Side chains at the interface of a minibinder and an LprI-like protein

The target was a Methylobacterium protein containing a lysozyme inhibitor LprI-like N-terminal domain. The site was a mostly helical surface, mixing hydrophobic patches with polar and charged side chains and including a glycine-rich loop.

Target sequence: MVQRILPRLILGLTLAGTPSFALASQAEDLGIDCKKAISTPDATLCINDAYEVADKLLNEAYRAVMASIDKGDTAPEVRKDWRKALVEAQRRWVAYRDAECEVTGFEWYGGTGRSGAVLDCARALTEARAKALKLHADPR

Starting minibinder, 68 residues: MTEREKEIEILEKMKKIVVANKEELKELMKLPPDPPFTPSEAKKPAQLAKIMQMMIDEIEKEIEKLKQ

In silico complex, binder last:
């Protein structure tokens, strides 16, 4: 049946890998043209598509670094500690990103552009982290 | 129907969708992290739910402004 239309085409209920939430597909269903000037409340829907791309790239890069740890001839105990270090680094980075973007959100407090600003901040930091992680997997 | 009334109708539809998505994300947060999730994937439902609440508040504020 339905899915009430589609909002959860995201597979949030059946998602087996990456949780992907389709805010941008909602903008299209509502007739919002993201290439034109748009109202502040719907900017978040439009920015979500770029964030989903950045998020996908981030998680692909993270998994590539994990895989690269397993490919070498490093001793198993060293690989275990290395993976733990990477997990901890990524957890702290997620916390940093979210806190930094909360500061951005406060710069927009009281305005209707806060949610879009927070999400665009997350997109930019996530893109930068994905690039940094790629260097760990393929340092050149 | 006036342009203002059309705008309010669009905002009400948007709010309904965002509320439904936020409730879905809350249910996902109740599930334990599945082992293949990266740290970012594990935190994403909570992150998005927070952003969706901000968006709901903004939509409500815009509707109120249009009704004045």

Nothing was measured at the bench, so all structures and effects on binding are computed predictions. Each candidate was made from the current lead, the best design up to that point, and compared with it. Substitutions always refer to the binder.

The first candidate, N21Q+M54E, was predicted to bind far more weakly than the start. Binder Asn21, in the first helix, had only grazed the target, whereas Met54, in the second, had rested against the target's Arg114, Ser115 and Val118. The variant could not be placed reliably, so its contacts offered no explanation.

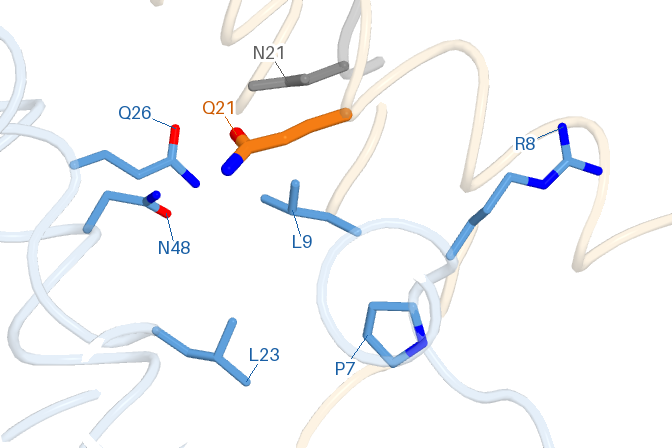
N21Q, with the old side chain in gray, the new one in orange and target residues, including Leu23 and Gln26, in blue. Throughout, dashed lines are the polar contacts of just the one model drawn; some don't hold up in repeat predictions, and the text doesn't count them.

With L48M+M52K, predicted affinity increased. Binder position 48 traded contact with target Phe21 for target Tyr51, and position 52 gave up target Leu23 to form a hydrogen bond with target Asn48. A flexible methionine can fit against an aromatic ring, and lysine can donate a hydrogen bond to an amide, so either may have helped. Both were carried forward in the current lead.

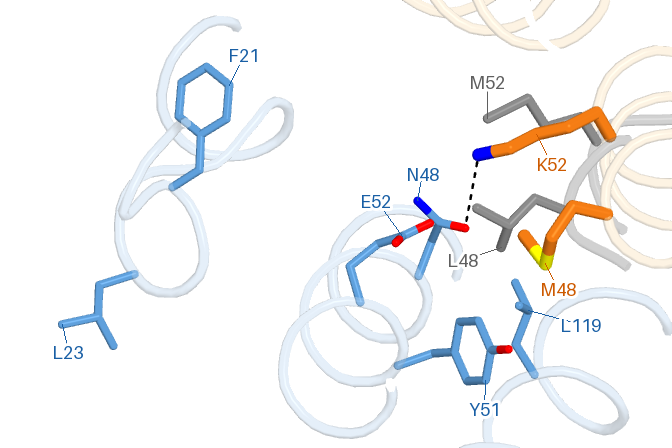
L48M+M52K, with target Phe21, Leu23, Asn48 and Tyr51.

M14V+P39F scored far below that lead. Binder Met14 had reached target Leu30, Pro41, Asp42 and Leu45, of which the shorter valine kept only Leu45. Binder Pro39, at the start of the second helix, had nestled against target Tyr62, Gln90 and Arg91, while phenylalanine met Asn59 and Tyr62 in a shifted pose. Lost reach and added bulk were both plausible causes.

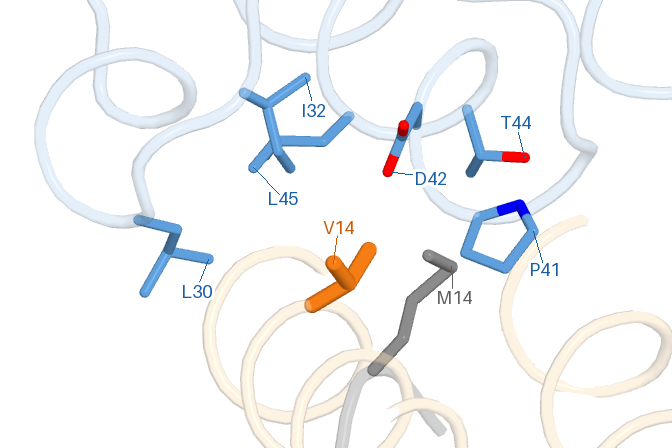
M14V, with target Leu30, Pro41, Asp42 and Leu45.

For E24F+P39D, predicted affinity was much lower. Binder position 24 made no lasting contact in either form. The new aspartate formed a salt bridge with target Arg91 but lost proline's contacts with target Tyr62 and Gln90. The binder moved, and its Thr38 let go of target Asn59, suggesting that a charge pair was a poor exchange for a compact fit.

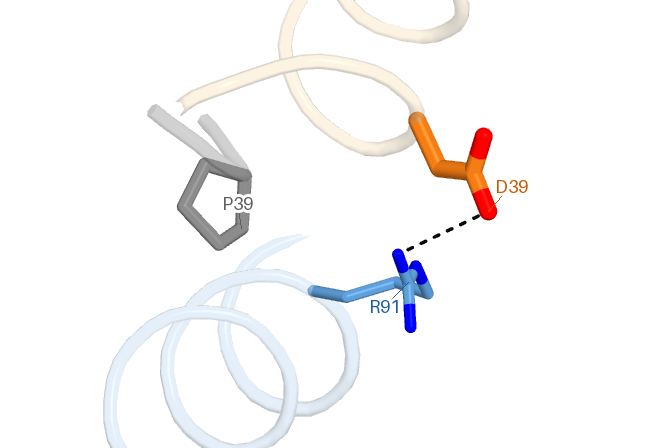
P39D beside target Arg91, with the old binder laid onto the new pose.

T38S+K44F was predicted to diminish binding. In the binder's loop, serine preserved Thr38's hydrogen bond to target Asn59 but, lacking the methyl group, lost the packing against target Asn59, Tyr62 and Arg63. Binder Lys44 had formed salt bridges with target Glu52 and Asp55, whereas phenylalanine lay against target Val94 in a shifted pose. Either loss could have mattered.

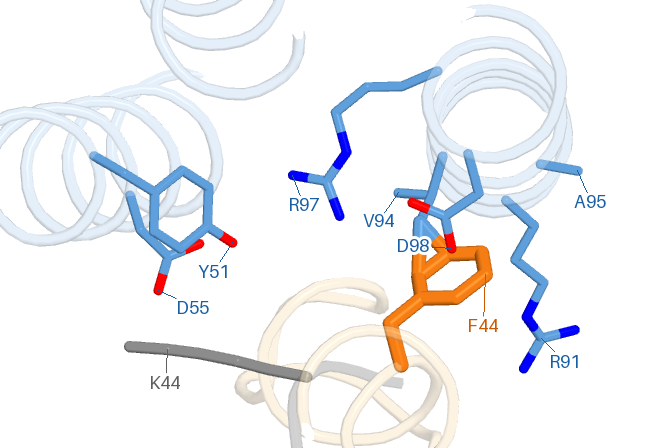
K44F, with target Tyr51, Asp55 and Val94.

E24Y+M54Q left predicted affinity essentially unchanged. The new tyrosine reached target Pro19 and Phe21, and glutamine lay along target Arg114 and Ser115, where methionine had touched Ser115. Added contacts thus brought no clear net benefit, and neither substitution was kept.

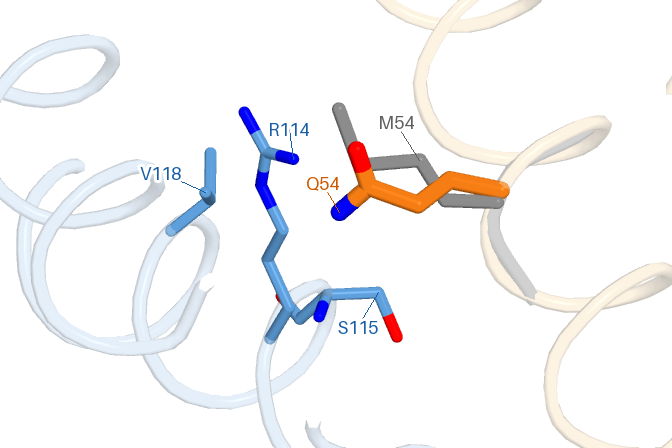
M54Q, with target Arg114, Ser115 and Val118.

The candidate I17M+L25A was predicted to bind more tightly. In the binder's first helix, Met17 touched target Gln26 and Leu30 just as isoleucine had, and position 25 had no stable partner before or after. Elsewhere, binder Gln47 moved its packing from target Asp98 to Tyr51. These contacts did not clearly explain the gain, but the candidate became the current lead.

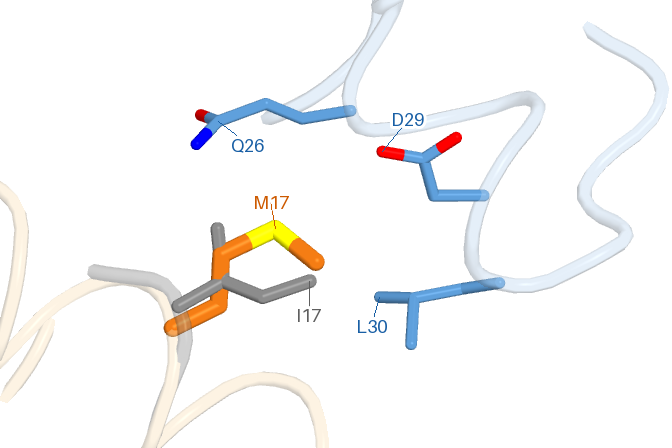
I17M, with target Gln26, Asp29 and Leu30.

Predicted affinity decreased with S40D+K43M. Binder Ser40 had been hydrogen-bonded to target Asp55, and aspartate found no steady partner, perhaps because it could not donate that bond and carried a like charge. Binder position 43 moved from target Val94 to Tyr51 as the pose shifted, and binder Thr38 lost its hold on target Asn59 and Tyr62.

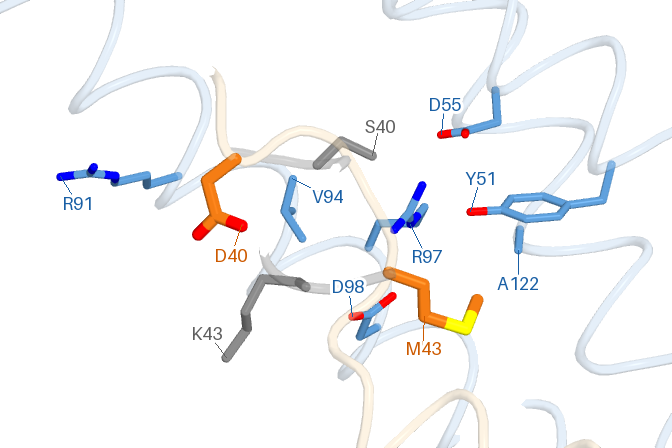
S40D+K43M, with target Tyr51, Asp55 and Val94.

S40I+E58T was predicted to bind much more weakly. Isoleucine also gave up the hydrogen bond to target Asp55. Binder Glu58 had lain against target Thr112 and formed hydrogen bonds with the backbone of target Arg114 and Ser115 and with the Ser115 side chain. Threonine, shorter and uncharged, merely brushed this region, and the binder shifted. Losing that network was probably costly, although its share could not be separated.

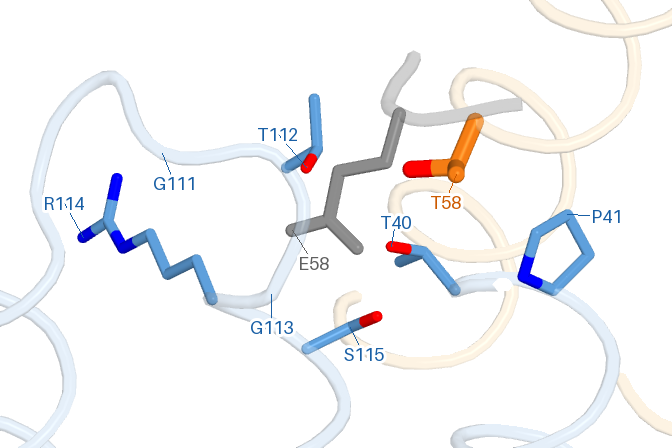
E58T, with target Thr112, Arg114 and Ser115.

F37L+E64K scored below the current lead. Binder position 37 only skimmed target Arg63 with either side chain, and position 64 had no persistent contact with either charge. The contacts left this decrease unexplained.

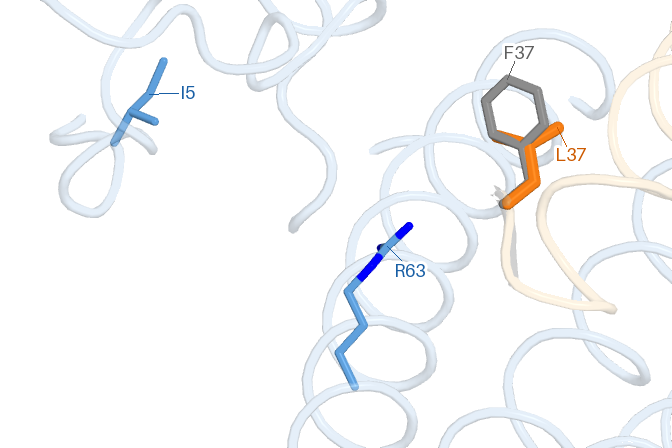
F37L, with target Ile5 and Arg63.

F37M+M54R scored about level with the current lead, which stayed in place. Binder position 37 remained marginal. The new arginine replaced methionine's packing with a salt bridge to target Glu102, but also sat near the positive charge of target Arg114, so attraction and repulsion may have cancelled.

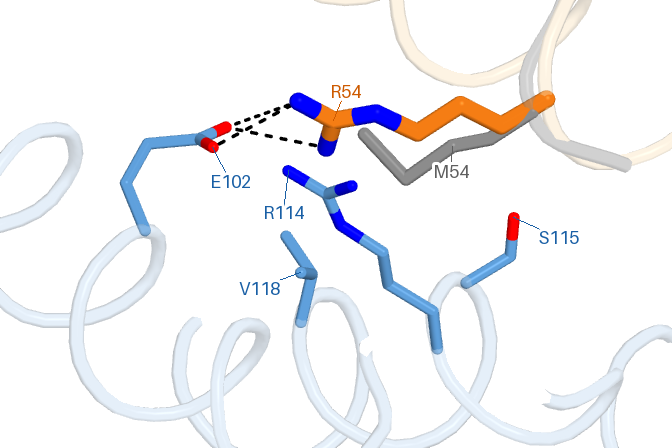
M54R, with target Glu102, Arg114 and Ser115.

With M14A+K44H, predicted affinity was lower. Alanine scarcely reached target Leu30 and Leu45, which methionine had covered along with Pro41. Histidine lost lysine's salt bridges to target Glu52 and Asp55 and, in a shifted pose, touched target Val94 and hydrogen-bonded to Asp98. Both the hydrophobic patch and the acidic pair had lost a long side chain that seemed to suit them.

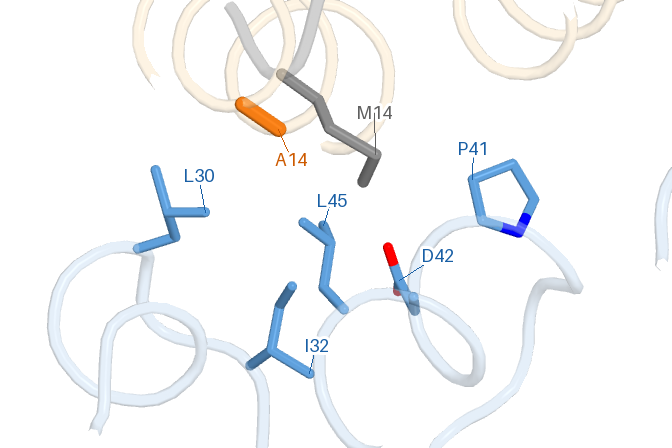
M14A, with target Leu30, Pro41 and Leu45.

F37K+K44M was also predicted to diminish binding. Binder position 37 lost only its glancing contact with target Arg63. Methionine at position 44 lay against target Tyr51 and Asp55 but could form no salt bridges. Since methionine roughly matches lysine in shape, this pointed to the value of the positive charge, though F37K may have contributed.

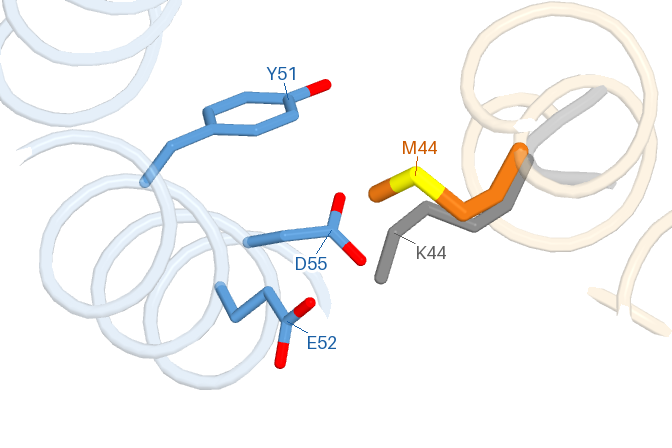
K44M, with target Tyr51, Glu52 and Asp55.

For T38Y+K43Y, predicted affinity decreased sharply. Binder Tyr38 kept contact with target Arg63 but lost Asn59 and Tyr62, while binder Tyr43 hardly met target Val94. The pose moved, and the salt bridge from binder Lys44 to target Glu52 broke. One or both rings were probably too bulky for the earlier arrangement.

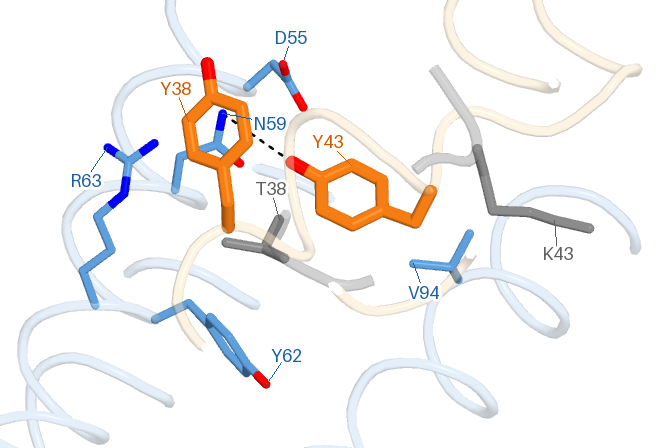
T38Y+K43Y, with target Asn59, Tyr62, Arg63 and Val94.

L28Y+K44H was predicted to bind more weakly. Binder Leu28 had only brushed target Arg4, and tyrosine made no lasting contact. Histidine again left the target's acidic pair for Val94 and Asp98. In the shifted pose, binder Lys43 took over the salt bridges to target Glu52 and Asp55, but binder Thr38 lost target Asn59 and Arg63. Reaching those acids from the neighbouring position may have cost the loop its fit.

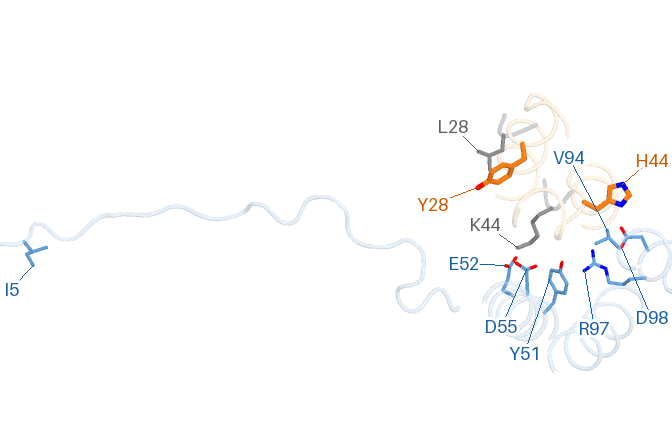
L28Y+K44H, with target Glu52, Asp55, Val94 and Asp98.

L28Y+P39V scored below the current lead. Binder Tyr28 again found no steady partner, and valine kept none of proline's contacts with target Tyr62, Gln90 and Arg91. The binder adopted a different pose. Valine is close to proline in size, so the ring's shape or its restraint on the backbone may have been what counted.

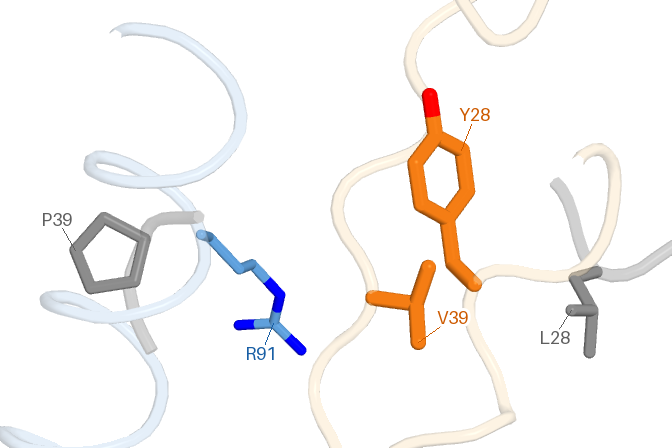
L28Y+P39V with target Arg91, the old binder laid onto the new pose.

The best design overall was the I17M+L25A candidate, which carried I17M+L25A+L48M+M52K relative to the start. Its predicted affinity was far higher than the starting design's, and its interface was modelled with confidence.

Final sequence: MTEREKEIEILEKMKKMVVANKEEAKELMKLPPDPPFTPSEAKKPAQMAKIKQMMIDEIEKEIEKLKQ

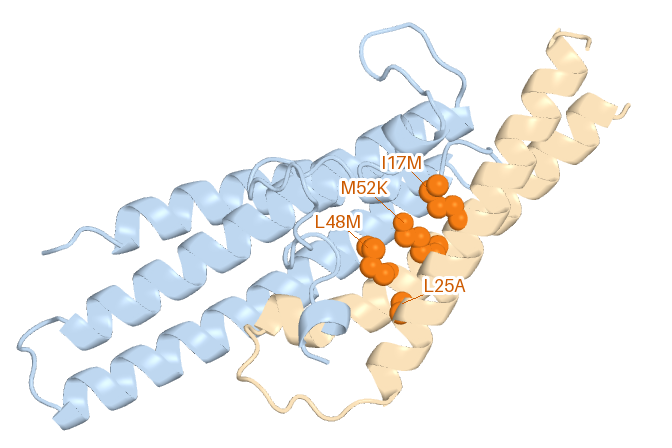
The whole final complex, with the target in pale blue, the binder in pale orange and side chains that differ from the start as orange spheres.

For this target, the predictions favored long, flexible hydrophobic side chains in the binder's first helix, with Met14 over target Leu30, Pro41 and Leu45, and Met17 beside target Gln26 and Leu30. In the second helix, they favored Met48 against target Tyr51 and Lys52 bonded to target Asn48. Those two arrived together, as did Met17 and Ala25, and because all substitutions were paired, preferences at single positions remained inferences.

Where the binder's loop entered its second helix, the predictions favored compact residues: Thr38 at target Asn59, Pro39 against target Tyr62, Gln90 and Arg91, and Ser40 at target Asp55. Further along, they favored a positive Lys44 facing target Glu52 and Asp55, and a Glu58 carboxylate reaching the backbone of target Arg114 and Ser115. Binder position 54 appeared to tolerate glutamine or arginine. The changes to avoid in the binder, by these predictions, were shortening Met14 or Glu58, replacing the compact residues at 38 to 40, and removing the charge at 44, even when the replacement found new contacts of its own.